# Editing a minibinder against a Bacteroidota PRD domain-containing protein

The starting design was a 77-residue minibinder that laid two helices against an acidic, mostly helical patch of a PRD domain-containing protein from Bacteroidota. All structures and binding outcomes here were computed, and none was measured.

The target, possibly one domain of the full protein: MKAVTVTTIKKELQHLEKEQLVELALRVTKYKIENKELMTYLLFEEHDEDHFIETIKAEMDDQFEDINTTSYHFIKKSVRKILRGVKKHVRYSKKIETEAALTIHFCRKLKEMDPSYRYNTVLTNMYDRQLGLAEKIIDKMHEDLQYDYKLEIEDFSLKR

The starting binder: MPEFSPEEYSLLFRLIRGPRSPGDERARTARRLFRAYVRARQEMLRSGSGDAIAVYEAAFEELRAFIRRVRREEDER

Structure prediction before any mutation:
């Protein structure tokens, strides 16, 4: 069976009653974990993007604190997983402000981590790529927003 | 779920988003309380248990009380 277009799906959904729409949404929600996570964002977070951003940053802080730091093998695996989570949340929101905020915070946490990211080539390359990405995203924003994000980057990037 | 007022949100996000000064105890406290609030909220949404709800409500009230205290202190200046 091949999927129909989104336009066709929309037309069919418009004929359903509220109770039918709820049941359909639950079926889609249960189909796989990413659907459940997207539904969570849409229902509980989308109305307050600032709250969503700060929530993910707080979770990221906990994730970095939980890293097994006994070897760079474990550190790399954990940091890659954290970055995948950042990219996933950016895909749910699709807002450039959210991408910048979460990417900048990831760079801050990676730079501030002990043992230093600089002793591992994979982590160093990851930091440089993500910081460069954040700076490119900021350049696309209105000047008022750029100032706040540039200050945040300077707060950690110029320190040892 | 309990809510912060727009003014409380504005102050909260100003405190947790500001430059990280080593001597800024208000910002450090706000970030600590916000992390606790986030953990409690997520557990409440995950489990729905009476215990998780109680923990969430306590974390929310502690954060809100702190924000209101900071606001009063700023108003007295």
């Amino acid at each position: 069976m091949k999927a129909v277009t989104v336009t066709t799906i929309k037309k069919e959904l418009q004929h359903l009653e509220k109770e039918q729409l709820v049941e359909l949404a639950l079926r889609v929600t249960k189909y796989k974990i990413e659907n459940k996570e997207l539904m969570t964002y849409l229902l509980f977070e989308e109305h307050d993007e600032d709250h969503f951003i700060e929530t993910i940053k707080a979770e990221m802080d906990d994730q970095f604190e939980d890293i097994n730091t006994t070897s760079y093998h474990f550190i790399k695996k954990s940091v890659r997983k954290i970055l995948r989570g950042v990219k996933k949340h950016v895909r749910y929101s699709k807002k450039i402000e959210t991408e910048a905020a979460l990417t900048i915070h990831f760079c801050r946490k990676l730079k501030e981590m002990d043992p230093s990211y600089r002793y591992n080539t994979v982590l160093t390359n990851m930091y440089d790529r993500q910081l460069g990405l954040a700076e490119k995203i900021i350049d696309k924003m209105h000047e008022d927003l750029q100032y706040d994000y540039k200050l945040e980057i300077e707060d950690f990037s110029l320190k040892r | 779920m309990p809510e912060f007022s727009p003014e409380e949100y504005s102050l909260l996000f100003r405190l947790i988003r500001g430059p990280r000064s080593p001597g800024d105890e208000r910002a450090r406290t706000a970030r600590r309380l916000f992390r606790a609030y986030v953990r409690a909220r997520q557990e409440m949404l995950r489990s729905g248990s009476g215990d998780a709800i109680a923990v969430y409500e306590a974390a929310f009230e502690e954060l809100r009380a702190f924000i209101r205290r900071v606001r009063r202190e700023e108003d007295e200046r």

From the binder's first helix, Phe13 rested on target Asp50, His51 and Glu54, while Arg17 paired with the same acids. From its second, Phe34, Tyr37 and Val38 covered the target between His51 and Ala58, flanked by salt bridges from binder Arg35, Arg39 and Arg41. Each step edited the best design so far, called the reference.

## Step 1: Leu45→Phe

Applied to the starting binder, Leu45→Phe was predicted to benefit binding. Leucine, on the second helix, had made no steady contact, whereas phenylalanine lay against target Thr40, probably thanks to the ring's longer reach. The variant became the reference.

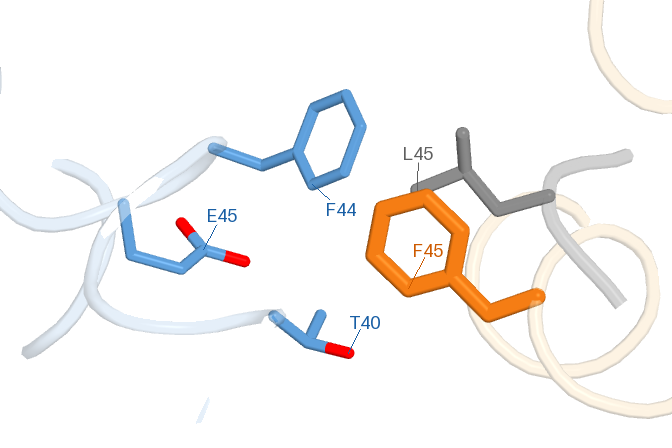
Leu45→Phe near target Thr40, Phe44 and Glu45, with the old side chain gray, the new one orange and target residues blue. These views use one predicted model apiece and draw its polar contacts as dashes; the text follows the consensus of the predictions, so the two can differ.

## Step 2: Arg41→Asn

When Arg41→Asn was modeled, the complex was greatly destabilized. Arginine had formed a salt bridge with target Glu45 and leaned on His51. The variant could not be placed reliably, plausibly because asparagine lacks both the length and the charge.

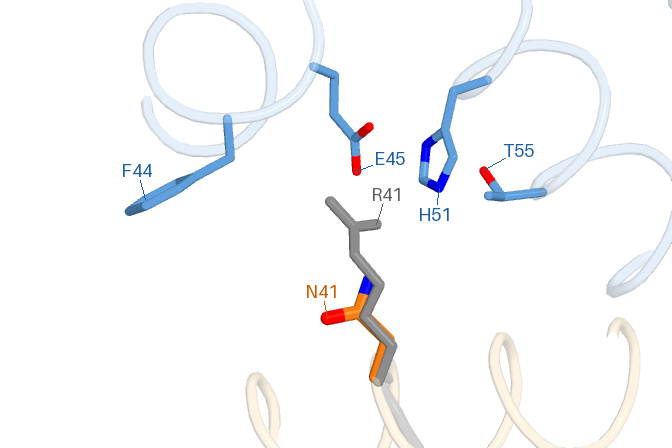
Arg41→Asn overlaid on the reference pose, near target Glu45 and His51.

## Step 3: Glu3→Arg/Arg17→Glu

Relative to the reference, Glu3→Arg/Arg17→Glu did essentially nothing to predicted binding and was not kept. Arg3, in the binder's opening loop, only grazed target His47. Position 17 lost its salt bridges to target Asp50 and Glu54 and put a negative charge beside the latter, but escaped a like-charge encounter with target Lys57. These effects may have offset one another.

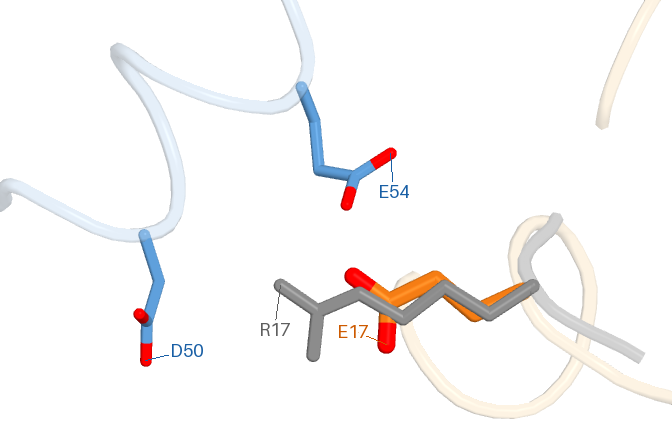
Arg17→Glu beside target Asp50 and Glu54.

## Step 4: Arg41→Asn/Gln42→Ala

With Arg41→Asn/Gln42→Ala, the binder's expected affinity fell sharply, and no dependable pose emerged. Alanine could not reproduce Gln42's hydrogen bond to target Glu59, but Arg41→Asn had been so damaging alone that alanine's share was unclear.

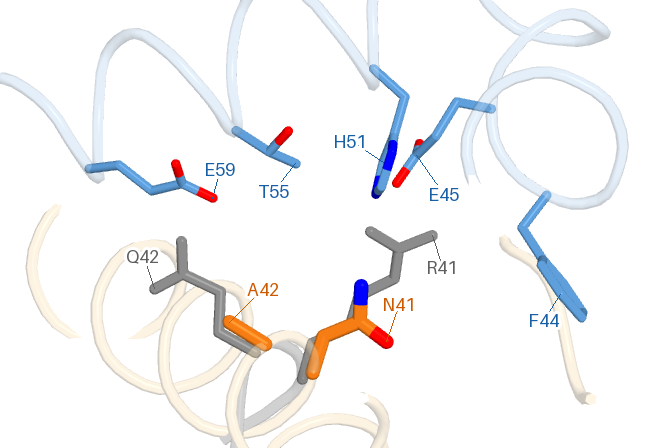
Arg41→Asn/Gln42→Ala overlaid on the reference pose, near target Glu45, His51 and Glu59.

## Step 5: Arg39→Lys

Arg39→Lys was predicted to be detrimental to binding. The salt bridge to target Asp62 dwindled to a glancing contact. Positive charge alone was apparently insufficient, perhaps because arginine reaches farther and its flat tip hydrogen-bonds well to a carboxylate.

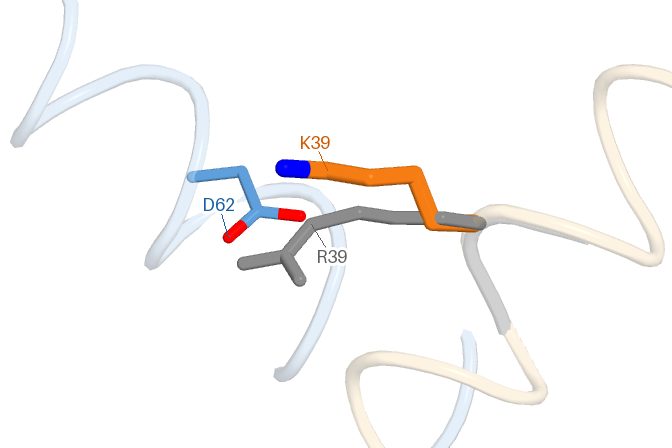
Arg39→Lys beside target Asp62.

## Step 6: Tyr37→Asn

Modeling Tyr37→Asn gave a less stable complex. Tyrosine had both pressed against target His51 and hydrogen-bonded to it. Asparagine can form hydrogen bonds too, but it found no lasting partner, probably being too short.

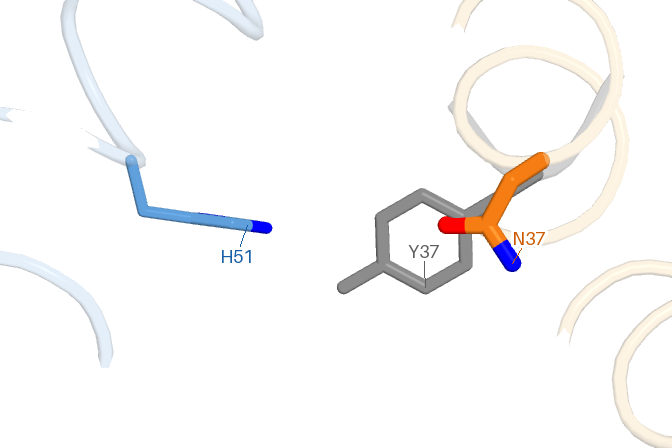
Tyr37→Asn beside target His51.

## Step 7: Glu3→Lys/Phe13→Ser

The Glu3→Lys/Phe13→Ser variant greatly reduced predicted binding and had no trustworthy pose. Binder Glu3 had lacked a steady contact, while Phe13 had covered target Asp50, His51 and Glu54. Losing the ring was the likelier cause, though this pair could not establish that.

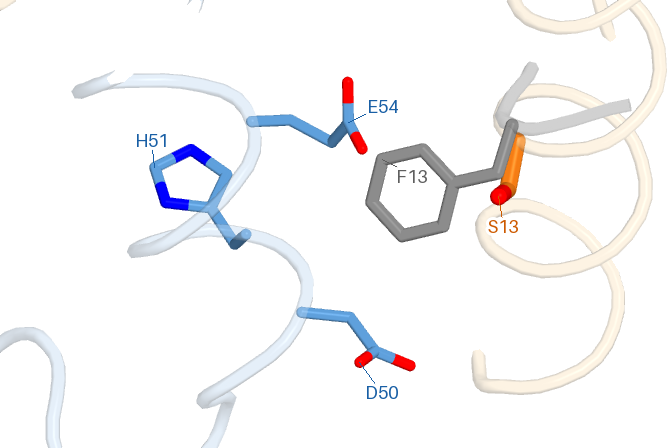
Phe13→Ser near target Asp50, His51 and Glu54.

## Step 8: Arg20→Glu/Val38→Leu

Carrying Arg20→Glu/Val38→Leu, the binder lost much of its expected affinity and could not be positioned with confidence. Its Val38 had sat against target Thr55 and Ala58, where leucine may be too bulky. Its loop residue Arg20 had skimmed target Asp61, which could repel glutamate. Either edit might have been responsible.

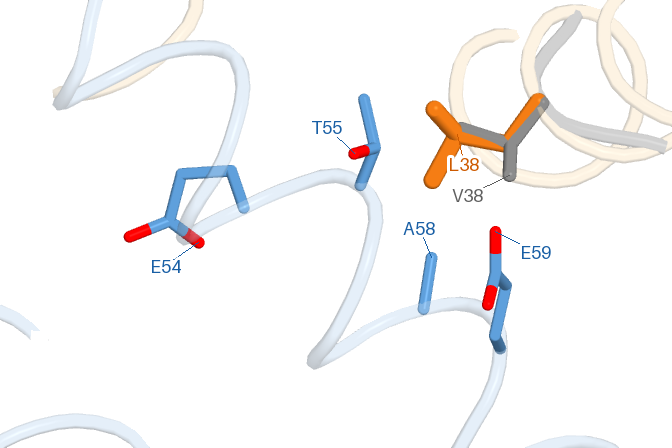
Val38→Leu overlaid on the reference pose, near target Thr55 and Ala58.

## Step 9: Phe13→Gln

On its own, Phe13→Gln was predicted to be highly detrimental to binding, leaving the pose uncertain. As with serine, a polar group replaced the ring over target Asp50, His51 and Glu54. This suggested a need for nonpolar packing, which even charged residues can accept along their carbon stems.

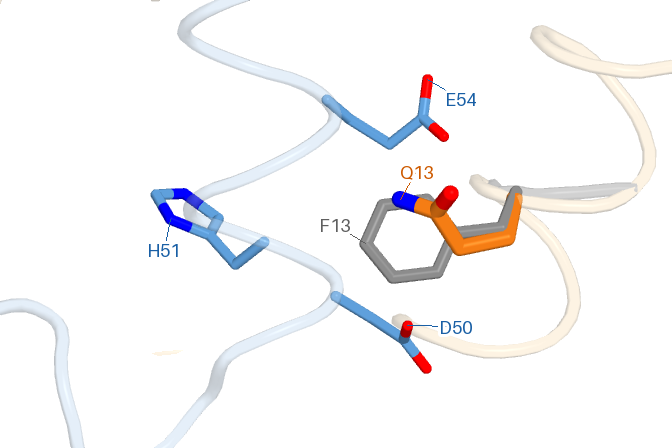
Phe13→Gln overlaid on the reference pose, near target Asp50, His51 and Glu54.

## Step 10: Met1→Leu/Tyr9→Ser

When Met1→Leu/Tyr9→Ser was modeled, the complex was stabilized. At the binder's tip, leucine settled on target Phe44, where methionine had had no steady hold. On the first helix, tyrosine had hydrogen-bonded to target Asp48 and touched His51, while serine only brushed Asp48. The new hydrophobic contact may have outweighed that loss, but neither edit was tested alone. Both entered the reference.

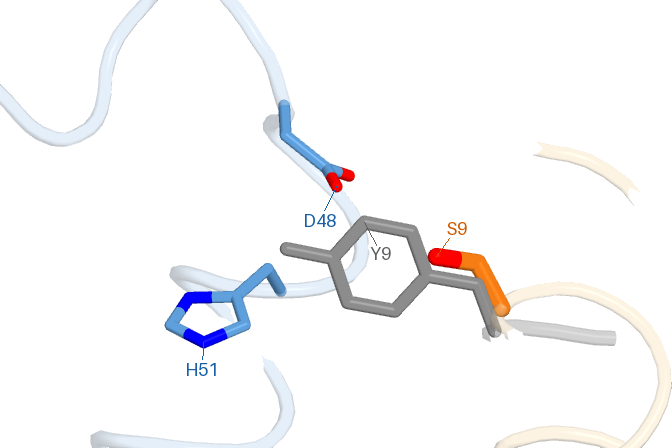
Tyr9→Ser near target Asp48 and His51.

## Step 11: Glu3→Arg/Phe13→Leu

Glu3→Arg/Phe13→Leu improved predicted binding over the new reference. Binder Glu3 had by now been hydrogen-bonding to target His47; arginine instead lay along that residue and bonded to the backbone of target Leu43. Binder Leu13 gave up target His51 but still covered Asp50 and Glu54, suggesting that this position needed a nonpolar group more than a ring. Binder Ser9 also gained a hydrogen bond to target Asp48. Credit could not be divided, and both edits were carried forward.

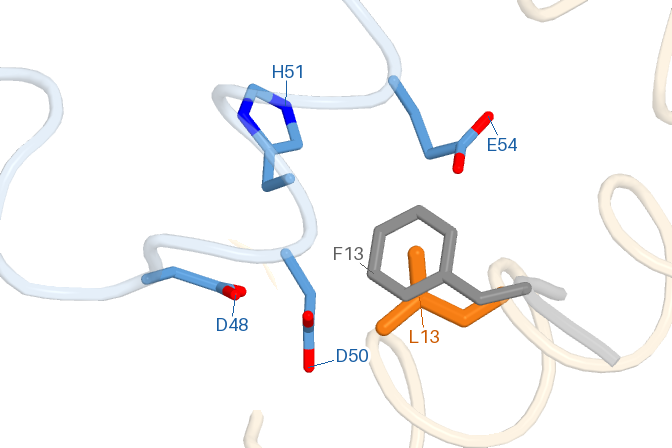
Phe13→Leu near target Asp48, Asp50, His51 and Glu54.

## Step 12: Ser5→Asn/Tyr37→Asp

With Ser5→Asn/Tyr37→Asp, expected affinity dropped steeply. Binder loop position 5 had no steady contact before or after, whereas position 37 lost its grip on target His51. That loss, with added negative charge near an acidic surface, seemed the likelier explanation.

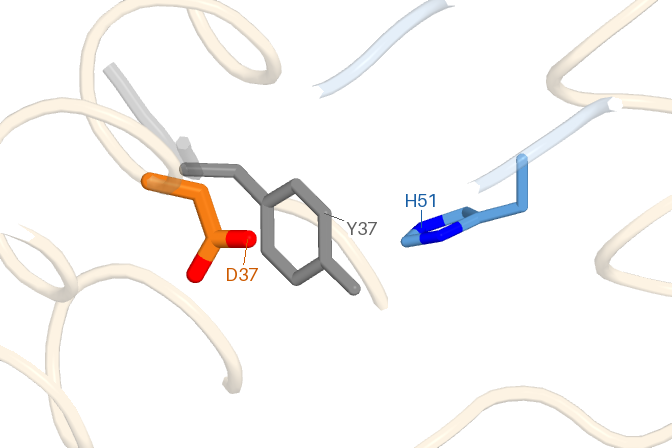
Tyr37→Asp beside target His51.

## Step 13: Arg17→Pro

Arg17→Pro was predicted to harm binding severely, and yielded no reliable pose. Proline could not replace the salt bridges to target Asp50 and Glu54, but step 3 had lost those with little net effect. Disruption of the first helix was a better guess, since proline lacks the backbone hydrogen that helices rely on.

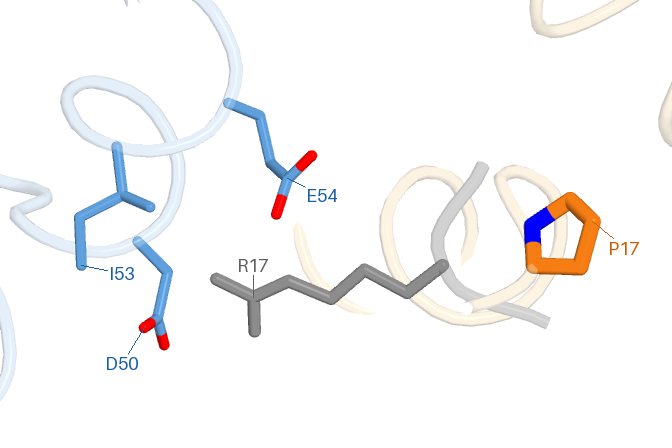
Arg17→Pro overlaid on the reference pose, near target Asp50, Ile53 and Glu54.

## Step 14: Arg39→Glu

In the model, Arg39→Glu destabilized the complex. Glutamate still touched target Asp62, but like charges now stood where the salt bridge had been. Together with the lysine result, this pointed to a preference for arginine's charge and shape combined.

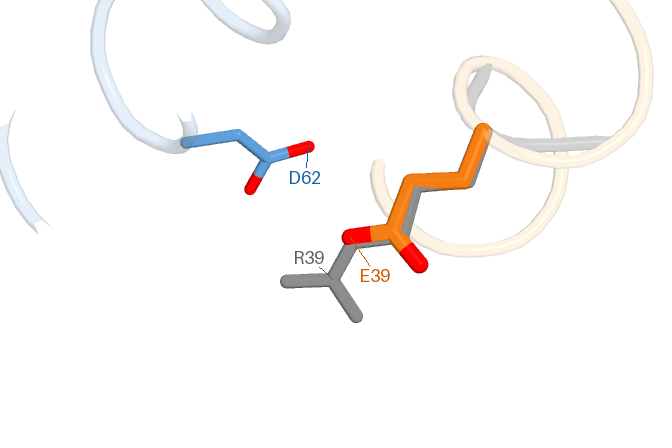
Arg39→Glu beside target Asp62.

## Step 15: Tyr37→Leu/Gln42→Lys

Compared with the reference, Tyr37→Leu/Gln42→Lys reduced predicted binding by a wide margin. Leucine lost tyrosine's contact with target His51, and lysine lost glutamine's with target Glu59. Binder Phe34 picked up the histidine and binder Arg41 the glutamate, apparently without making up the difference.

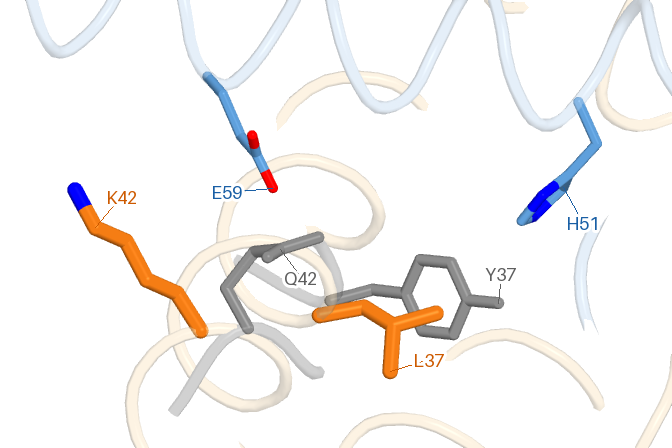
Tyr37→Leu/Gln42→Lys near target His51 and Glu59.

## Step 16: Arg17→Tyr/Gln42→Tyr

Once the binder carried Arg17→Tyr/Gln42→Tyr, its computed affinity plunged. Bulky rings replaced the side chains that had paired with target Asp50, Glu54 and Glu59. Crowding was possible at either site, but without a credible pose the cause stayed open.

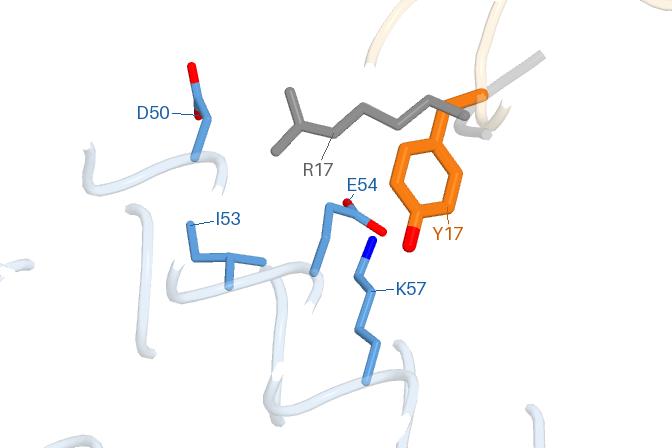
Arg17→Tyr overlaid on the reference pose, near target Asp50, Ile53, Glu54 and Lys57.

## Step 17: Arg41→His

Applied to this binder, Arg41→His was predicted to be very damaging to binding. Arginine had paired with target Glu45 and hydrogen-bonded to the backbone of target Phe44; histidine held neither. Like asparagine, it is shorter and mostly uncharged, which probably explained both results.

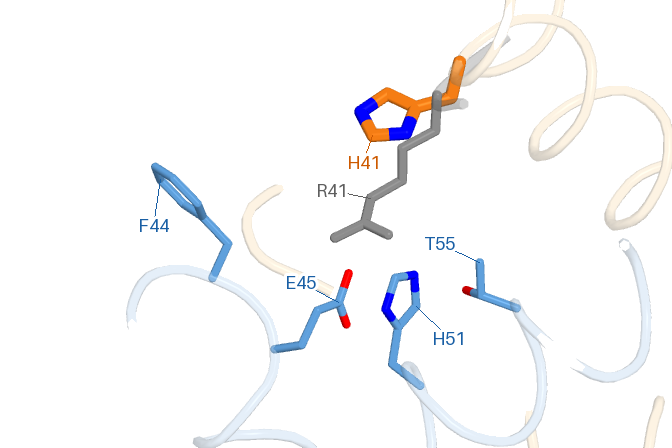
Arg41→His near target Phe44, Glu45, His51 and Thr55.

## Step 18: Arg3→Gly/Arg35→Leu

When Arg3→Gly/Arg35→Leu was modeled, the complex was strongly destabilized. Glycine let go of target Leu43 and His47, and binder Leu1 shifted from target Phe44 to Asp48 and His51. Binder Leu35 touched target Ala58 but could not replace the salt bridges to Asp62 and Glu65. Both losses may have mattered.

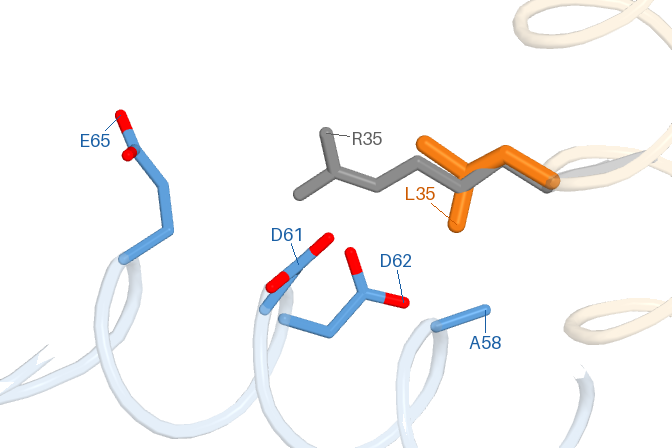
Arg35→Leu near target Ala58, Asp61, Asp62 and Glu65.

## Step 19: Gln42→Lys

Gln42→Lys left predicted binding essentially unchanged and was not adopted. Lysine stayed against target Glu59 without glutamine's hydrogen bond, so that bond seemed dispensable. This also implicated Tyr37→Leu as the main problem in step 15.

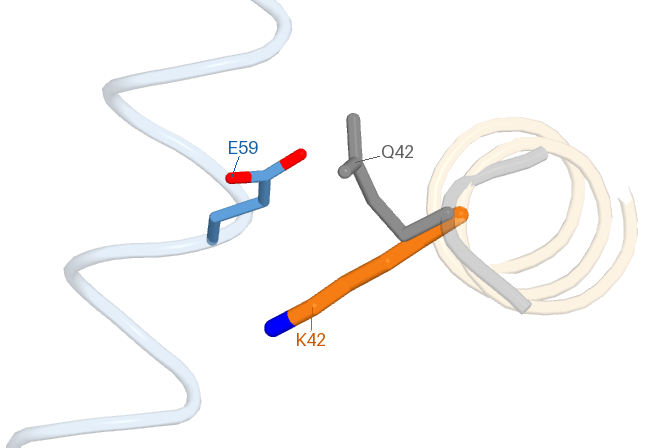
Gln42→Lys beside target Glu59.

## The final design and what the target wants

The best design came from step 11 and carried Met1→Leu/Glu3→Arg/Tyr9→Ser/Phe13→Leu/Leu45→Phe. It was predicted to bind far better than the start, with a confidently modeled interface.

Its sequence: LPRFSPEESSLLLRLIRGPRSPGDERARTARRLFRAYVRARQEMFRSGSGDAIAVYEAAFEELRAFIRRVRREEDER

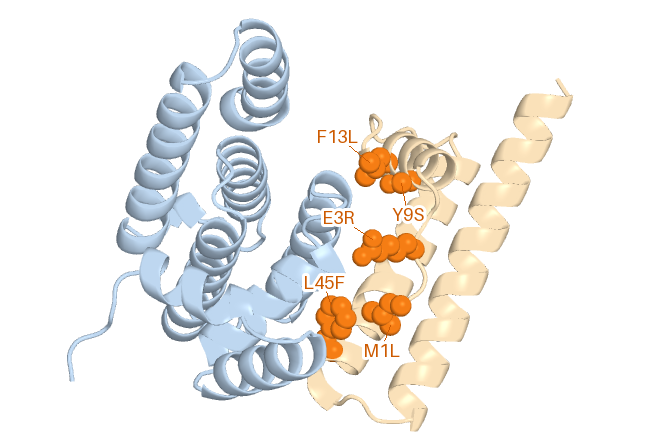
The final complex, with the target pale blue, the binder pale orange and side chains that differ from the start as orange spheres.

The predictions favored arginines along the binder's second helix, facing the target's acids: Arg41 for target Glu45, Arg39 for target Asp62 and, less certainly, Arg35 for target Asp62 and Glu65. They also favored tyrosine at binder position 37 against target His51, phenylalanine at 45 against target Thr40 and Phe44, and a nonpolar leucine or phenylalanine at 13 over target Asp50 and Glu54. Support for binder Leu1, Arg3, Ser9 and the compact Val38 came only from paired edits.

The models disfavored polar residues at binder position 13, shorter side chains at 37 and 41, lysine or glutamate at 39, and proline at 17. They tolerated lysine at 42 and, alongside Arg3, glutamate at 17. Overall, they preferred a binder that met this acidic surface with well-fitted nonpolar and aromatic side chains, bordered by arginines long enough to reach its carboxylates.